Editing a minibinder against ribosome-binding factor A

The starting design was a 72-residue, three-helix minibinder that lay across a sheet and a long helix of bacterial ribosome-binding factor A. All structures and binding outcomes described here were computed, and none was measured.

Target sequence: MSRDFKRTDRISAELQKELAELIREEIKDKALGMVTVQEARVVRDLSQAKVFFTTLGASFSHQESAKHLNQVAGHLRWLLGQRMKIRTVPKLQFVYDISVEQGEHLSNLIEEAVTEKQT

Starting design: QTERERRERMKKQLQNIVKQLKELGIATDKIVNFLDEFLENLLESDFTDDEKDDLIERFVNRIQAKIERLRQ

Folding the sequences together gives this model.
Amino acid sequence: MSRDFKRTDRISAELQKELAELIREEIKDKALGMVTVQEARVVRDLSQAKVFFTTLGASFSHQESAKHLNQVAGHLRWLLGQRMKIRTVPKLQFVYDISVEQGEHLSNLIEEAVTEKQT
Amino acid sequence: QTERERRERMKKQLQNIVKQLKELGIATDKIVNFLDEFLENLLESDFTDDEKDDLIERFVNRIQAKIERLRQ
């Protein structure tokens, strides 16, 4: 595979880790609750990253949470530049991952159905 | 890869997921209810079309992974 794909995968994984730490350290608004970074997806030229996240214990709606994080995305990007040794720090777009909670509900129903049908 | 082709692939994946959920014995009305709830949340939000496509893909992948784990 080309070197760009391997580098993109490594940068995506490192970005997820560093963002999780930065958000915990820098974001003090109790209305967000606990933010979990589910995945960071970086485009091939490293110009942009989508950051899928969820919250626990938030009083913000999912939309308000994403708006808040996107309002501070430039600051988080600047901090990433201090922590990560890459030539291009991607612009960040935070997306609330509604699939997590909904997927967990359906997963629980699957487990119940399988358990009930076992003999 | 066009938006239409991505949407058609996701439709096929959803249909396959529904088939597998029925085979596991989950009532059809429960399957439809959960899918409708996800789609309502997706459509009522301010997601862009690209974000909606990403989230549908993530939803399908989560369910497929759970089904595969339970069949091992």

The binder's third helix did much of the work. Over the sheet, its Asp50 and Asp54 paired with target Lys50, Asp54 also reached target Arg41, and Arg58 formed salt bridges to target Glu39 and Asp97. Nearby, binder Leu55 and the loop residue Phe47 covered a hydrophobic patch made of target Phe52, Val95 and Ile98. Binder Phe34, Phe38, Phe59 and Ile63 lined the long target helix from Gln102 to Leu109, while binder Leu21, Leu24, Ile26 and Leu70 gathered around target Ile110.

Each mutant was compared with the parent sequence, meaning the best design up to that point, and its edits were carried forward only if it improved on that design.

1. Under the D50E and I67A edits, interaction with the target was predicted to be disfavoured. Binder Glu50 kept the salt bridge that aspartate had made to target Lys50 and also leaned against that side chain. Binder position 67, late in the third helix, had no lasting contact with the target as either isoleucine or alanine. The contacts did not explain the decline, and neither edit could be singled out.

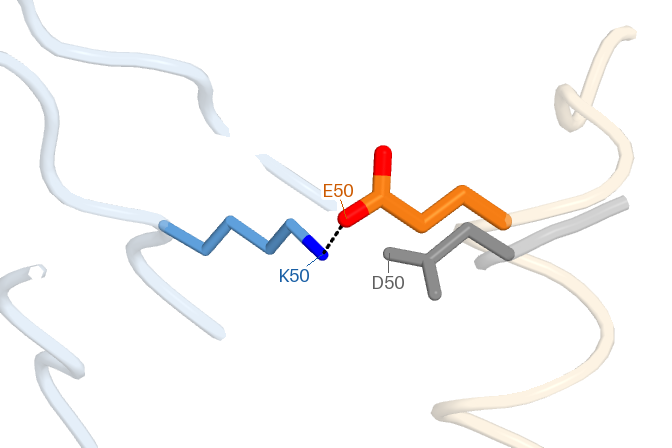
D50E beside target Lys50, with the old side chain in gray, the new one in orange and the target in blue. Here and below, any dashes link polar atoms that lie close in one sampled model; the text counts only contacts that most of the models share.

2. With E37D and F47E, modelled affinity for the target decreased. Binder residue 37 only grazed target Gln102 before and after. Binder Phe47 had rested on target Val95 and Ile98, whereas glutamate merely brushed Val95 and Tyr96. Burying a carboxylate against aliphatic side chains is costly, so the lost hydrophobic cover seemed the likelier cause, although the edits were not separated.

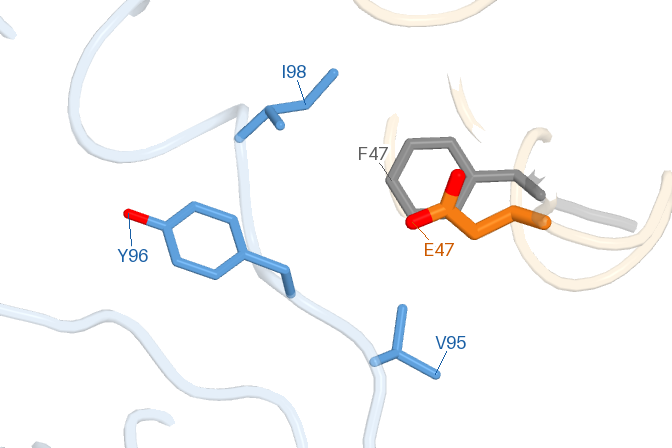
F47E with target Val95, Tyr96 and Ile98.

3. Put simply, F47Y was expected to leave the binder sticking about as tightly as before. Tyrosine preserved the ring's contact with target Val95 and Ile98 and added a hydrogen bond to the backbone of target Tyr96. Next door, binder Asp46 lost its hydrogen bond to target Gln63, which may have cancelled any gain. The parent sequence kept its phenylalanine.

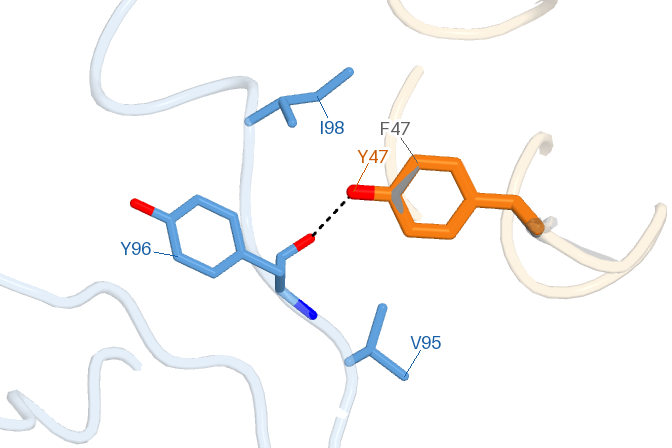
F47Y with target Val95, Tyr96 and Ile98.

4. I63H greatly weakened predicted affinity. Binder Ile63, on the third helix, had sat against target Leu106, and histidine touched both Leu106 and Gly103. Some new packing appeared elsewhere, but binder Arg62 lost its polar links to target Asp97 and Ser99, and binder Phe34 came off target Leu109. A polar ring probably fitted poorly on this nonpolar stretch of the target helix and disturbed its neighbours.

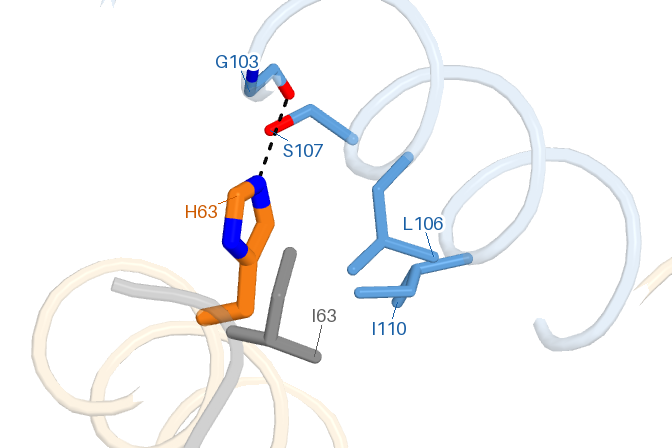
I63H among target Gly103, Leu106, Ser107 and Ile110.

5. When F34L and L42K were made in the second helix, computed binding was poorer. Binder Leu34 still met target His105, Leu106 and Leu109, as the phenylalanine had. Binder Lys42 scarcely reached target Ile98, which Leu42 had covered, and binder Leu43 took up that contact. Binder Arg62 also lost its hydrogen bond to target Ser99. Either the smaller side chain at 34 or the charge beside a hydrophobic patch could have been responsible.

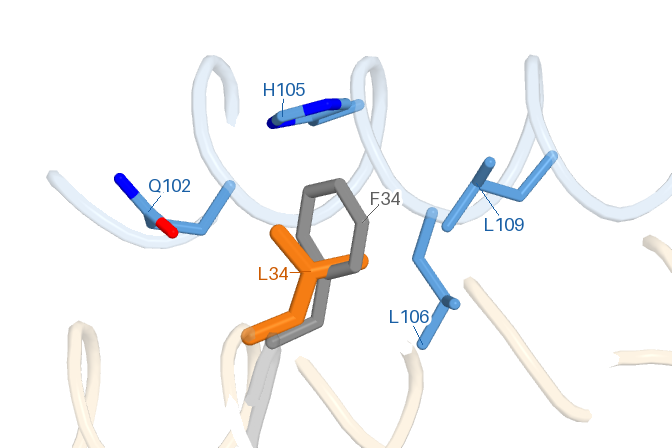
F34L facing target Gln102, His105, Leu106 and Leu109.

6. In the F38L and R62Y mutant, the modelled interaction was disfavoured. Binder residue 38 stayed on target Gln102 but no longer reached Ile98. Binder Arg62 had paired with target Asp97, hydrogen-bonded to Ser99 and lain against Ser99 and Val100. Tyrosine instead settled on target Gly103 and Glu104, with a hydrogen bond to the latter. Contacts to target Leu109 and Ile110 also thinned. The new interactions apparently did not repay what the pair of edits removed.

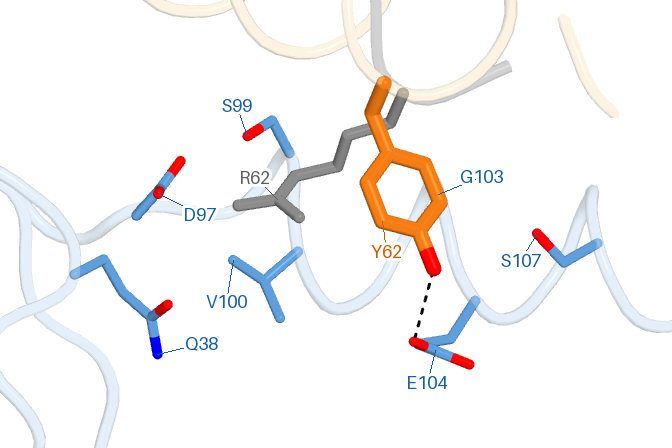
R62Y near target Asp97, Ser99, Val100, Gly103 and Glu104.

7. With R58Y, predicted affinity fell sharply. Binder Arg58 had lain over target Phe52 while bridging to Glu39 and Asp97, despite the like charge of target Arg41 close by. The mutant could not be placed reliably on the target, so its contacts were unknown. A neutral ring presumably could not replace a long, positive side chain between those carboxylates.

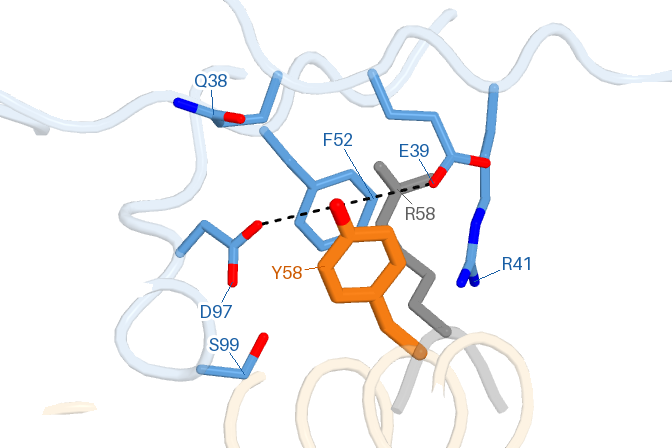
R58Y with target Glu39, Arg41, Phe52 and Asp97.

8. In short, I26V left the binder holding on about as well as before in the prediction. This residue lay in the loop between the binder's first and second helices, and both side chains touched target Ile110. Trimming one carbon from a branched hydrophobic residue seemed to matter little, and the edit was not kept.

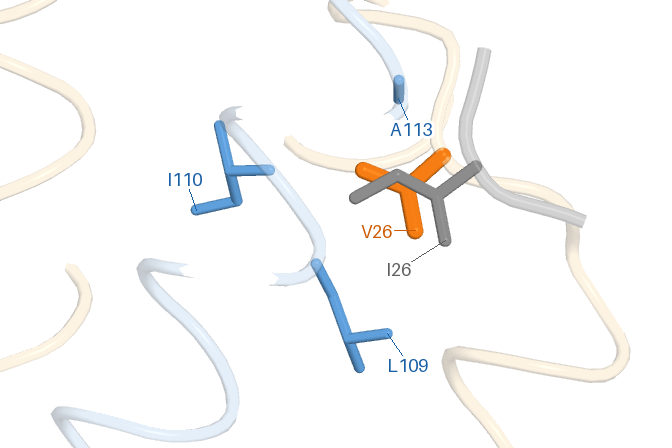
I26V beside target Leu109, Ile110 and Ala113.

9. E37H left computed affinity essentially as it was. Glutamate and histidine alike only skimmed target Gln102 from the binder's second helix. The position was probably too peripheral for its charge or shape to count for much.

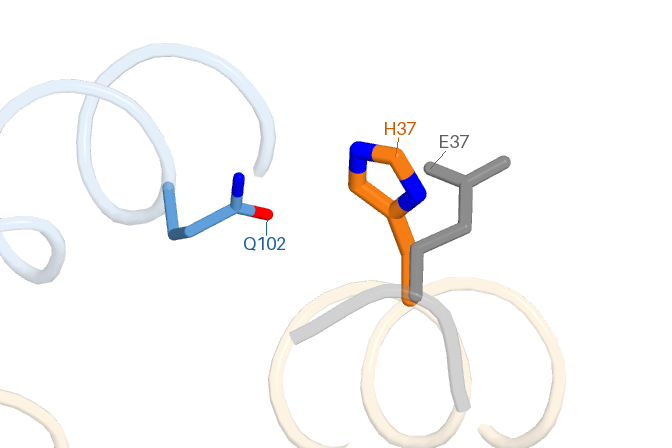
E37H near target Gln102.

10. When D54F and L70Q were made, binding was predicted to be far poorer. Binder Phe54 lay against target Arg41, Lys50 and Phe52, but could not form the aspartate's salt bridges to the basic residues. Binder Asp50 also lost target Lys50, which paired with binder Glu51 instead, and binder Asp46 left target Gln63. Binder Gln70 still touched target Ile110, as leucine had. The disrupted charge network was the more plausible cause, though a cost from the polar glutamine could not be excluded.

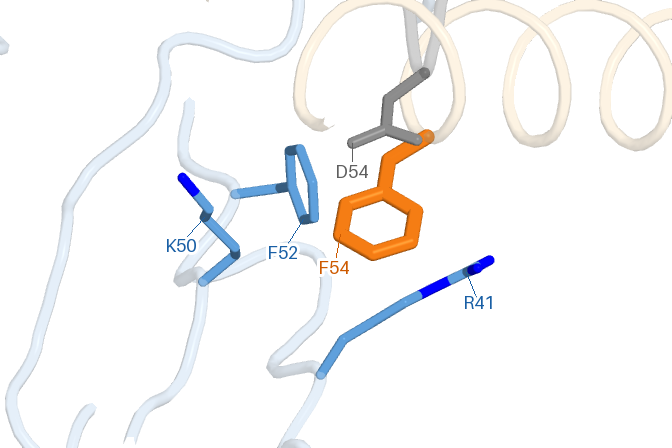
D54F with target Arg41, Lys50 and Phe52.

11. Under F47K and F59L, the computed interaction was disfavoured. Binder Lys47, like glutamate earlier, gave up the ring's seat on target Val95 and Ile98 for a glancing contact with Val95 and Tyr96. Binder Leu59 kept target Gln102 and added Ser99, while binder Phe34 came away from target His105 and Leu109. Both charges at 47 had now accompanied a decline, suggesting a preference for a nonpolar group, although each came with another edit.

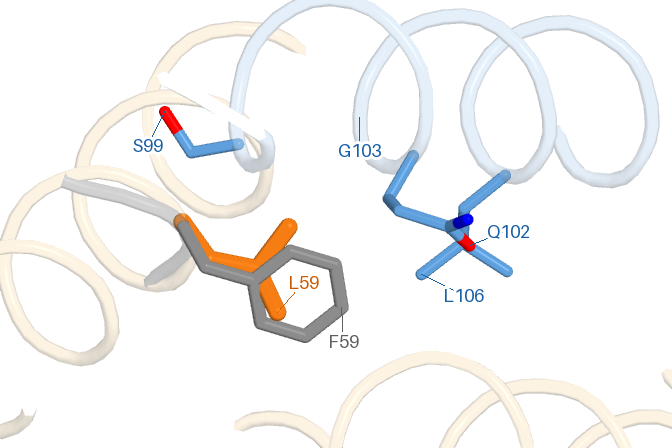
F59L among target Ser99, Gln102, Gly103 and Leu106.

12. With F34M and R62T, expected affinity decreased. Binder Met34 retained the phenylalanine's contacts with target His105, Leu106 and Leu109. Binder Thr62 hardly reached target Ser99 and Gly103, and the arginine's salt bridge to Asp97 and hydrogen bond to Ser99 were gone. A short, neutral residue probably served this spot poorly, but exchanging a rigid ring for flexible methionine may also have contributed.

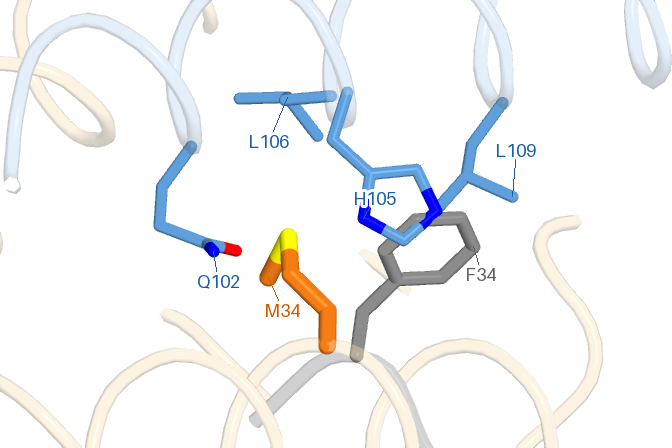
F34M facing target Gln102, His105, Leu106 and Leu109.

13. Put simply, R58W with I67L was predicted to make the binder stick much less tightly. No trustworthy arrangement of the complex emerged, so the new contacts could not be read. Binder Ile67 had made no persistent target contact, whereas tryptophan at 58 removed the charge that paired with target Glu39 and Asp97. Since R58Y alone had behaved similarly, loss of the arginine was the likely explanation.

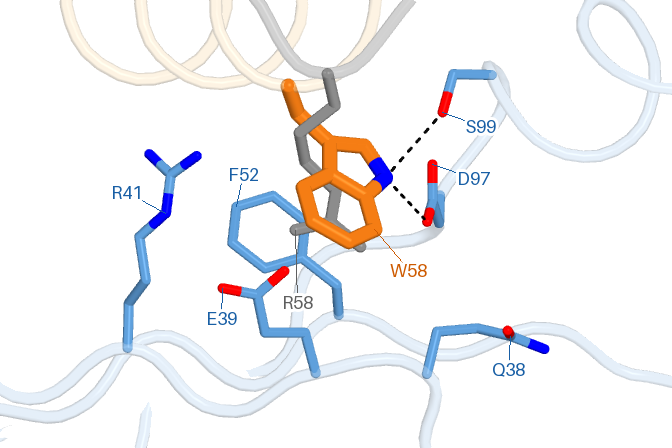
R58W with target Glu39, Arg41, Phe52 and Asp97.

14. E51L together with I63V weakened modelled affinity. Binder Leu51 stayed on target Val95 and also touched Lys50, but forfeited the glutamate's hydrogen bond to target Gln93. Binder Val63 still met target Leu106, with less bulk than isoleucine. The missing hydrogen bond, a looser fit at 63, or both may have accounted for the result.

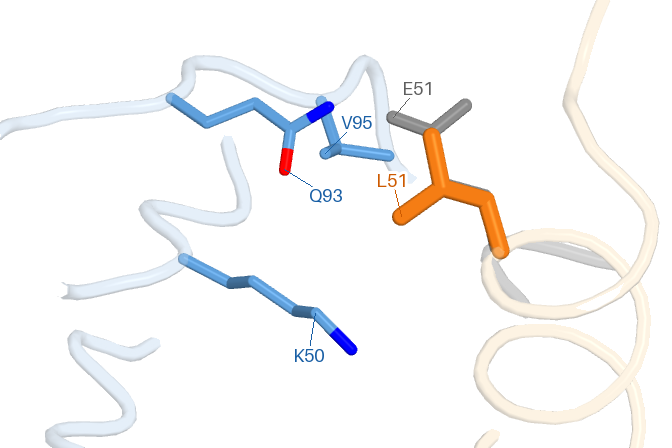
E51L beside target Lys50, Gln93 and Val95.

15. When E3A and I56A were made, predicted binding was better. Neither position, on the binder's first and third helices respectively, made consistent contact with the target before or after. Elsewhere, binder Asp54 gained packing against target Lys50, and binder Arg62 gained a hydrogen bond to the backbone of target Ser99 and a contact with Gly103. The helices may have settled differently, but the contacts gave no direct explanation and could not apportion the credit. Both edits entered the parent sequence.

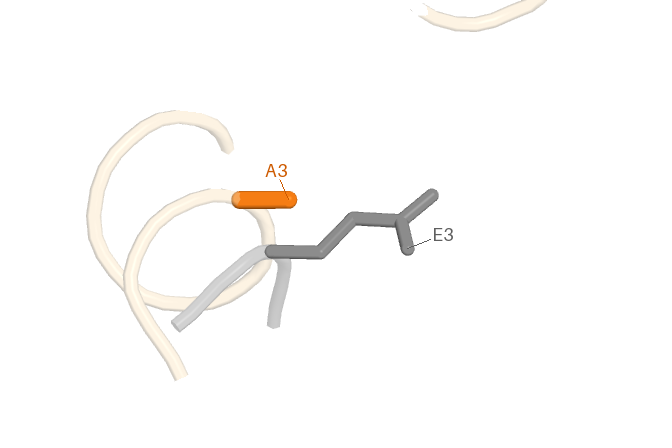
E3A on the binder, with no target residue close enough to be drawn.

16. Under I26L, interaction with the target was predicted to be favoured. In the new parent sequence, binder Ile26 had touched target Leu109 and Ile110, whereas leucine lay a turn further along, on Ala113 and Val114. The backbone of binder Leu24 gained a hydrogen bond to target Lys117, and binder Lys30 and Ile31 met target Leu109 and Leu106 respectively. In exchange, binder Leu21 left target Leu106 and binder Phe38 left target Ile98. Leucine branches further from the backbone than isoleucine or valine, which may have let the loop seat better. This edit was also carried forward.

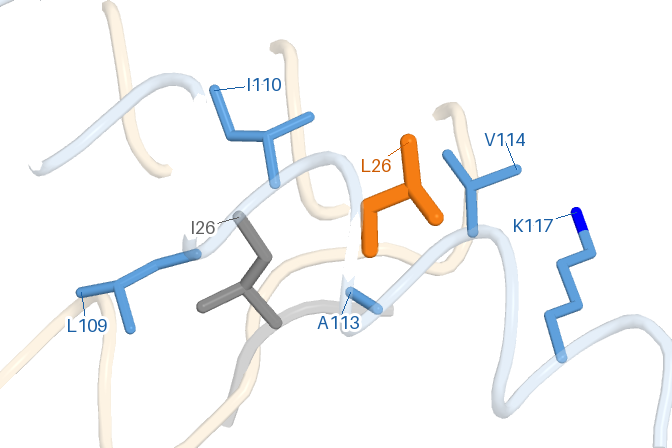
I26L along target Leu109, Ile110, Ala113, Val114 and Lys117.

17. With F47Y, now made on the updated parent sequence, computed affinity decreased. Tyrosine again kept target Val95 and Ile98 and hydrogen-bonded to the Tyr96 backbone. At the far end, however, binder Leu24, Leu26 and Lys30 lost their recently gained contacts with target Lys117, Val114 and Leu109, and binder Arg6 approached the like-charged target Arg41. An edit that had been neutral seemed to cost something here, perhaps because it shifted the binder out of its improved seating.

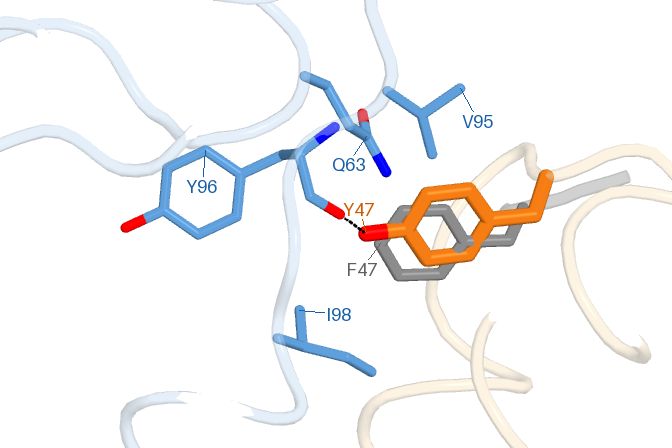
F47Y with target Gln63, Val95, Tyr96 and Ile98.

18. In plain terms, F34Y left the modelled grip on the target much as it was. Binder Tyr34 kept the ring's contacts with target Gln102, His105, Leu106 and Leu109 and added a hydrogen bond to Gln102, while binder Phe47 lost touch with target Val95. A new hydrogen bond often only replaces one to water, which may be why it brought no clear benefit. The edit was dropped.

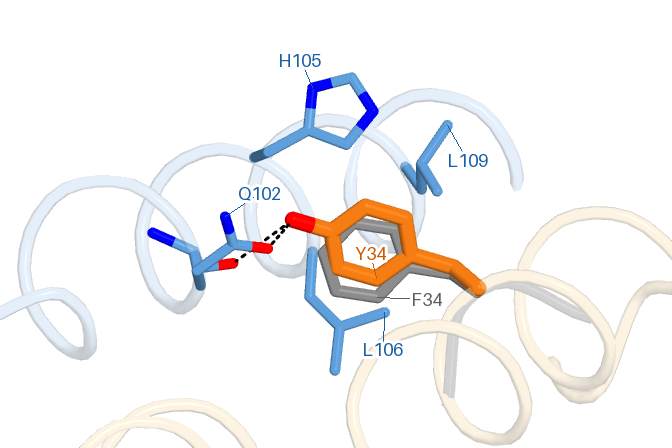
F34Y facing target Gln102, His105, Leu106 and Leu109.

19. F47L severely weakened predicted affinity. Where binder Phe47 had covered target Val95 and Ile98, leucine found no stable contact. The distant contacts of binder Leu24, Leu26 and Lys30 with target Lys117, Val114 and Leu109 were again lost, and binder Arg6 again neared target Arg41. Hydrophobicity alone was apparently insufficient, and the loop seemed to need the reach and broad face of a ring.

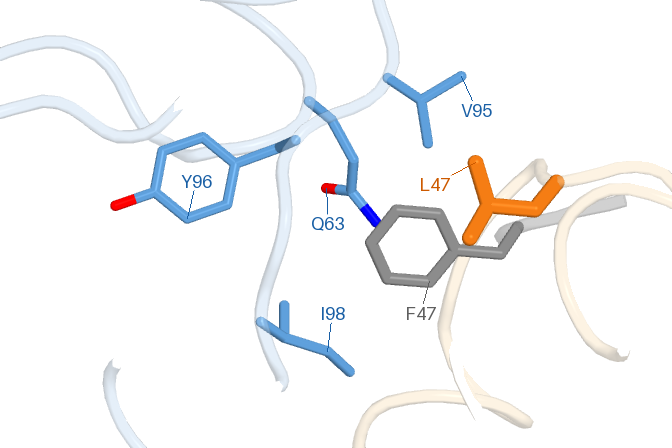
F47L with target Gln63, Val95, Tyr96 and Ile98.

The best design overall was mutant 16, which carried E3A, I26L and I56A. It was predicted to bind far better than the starting design, and its interface was modelled with confidence.

Final design: QTARERRERMKKQLQNIVKQLKELGLATDKIVNFLDEFLENLLESDFTDDEKDDLAERFVNRIQAKIERLRQ

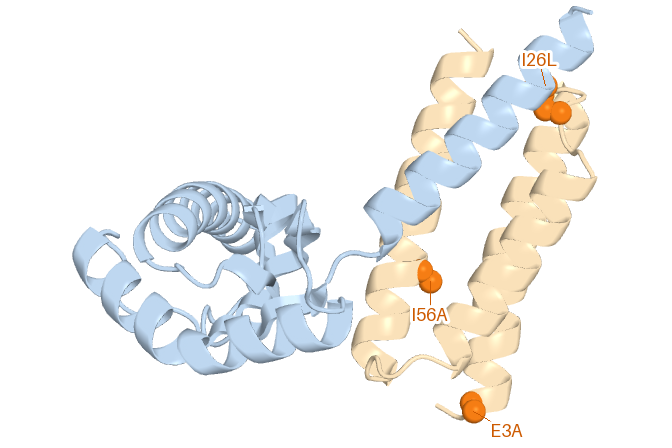
The final complex, with the target in pale blue, the binder in pale orange and the side chains changed by E3A, I26L and I56A as orange spheres.

Over the target's sheet, the predictions favoured matched charges. That meant arginine at binder position 58 for target Glu39 and Asp97, and acidic residues at binder 50 and 54 for the basic patch of Lys50 and Arg41. Binder Glu57 joined that network in the final complex, and binder Glu51 hydrogen-bonded to target Gln93. On target Val95 and Ile98, the preferred residue was phenylalanine at binder 47, supported by Leu55. Tyrosine there was tolerated only in the starting background.

Along the target's long helix, the predictions favoured a mostly nonpolar surface: phenylalanine or tyrosine at binder 34, isoleucine at 63 against target Leu106, and leucine at 26 reaching target Ala113 and Val114. Binder Phe38, Phe59 and Arg62 seemed worth keeping, though, like the acids at 50, 51 and 54, they were changed only alongside other edits. The alanines at binder 3 and 56 were favoured as a pair, apparently indirectly.

The changes to avoid, by these predictions, were aromatic rings in place of the salt-bridging residues, a charged or smaller side chain at binder 47, and histidine at binder 63. Adding a hydrogen bond to a ring that was already well seated brought no predicted gain.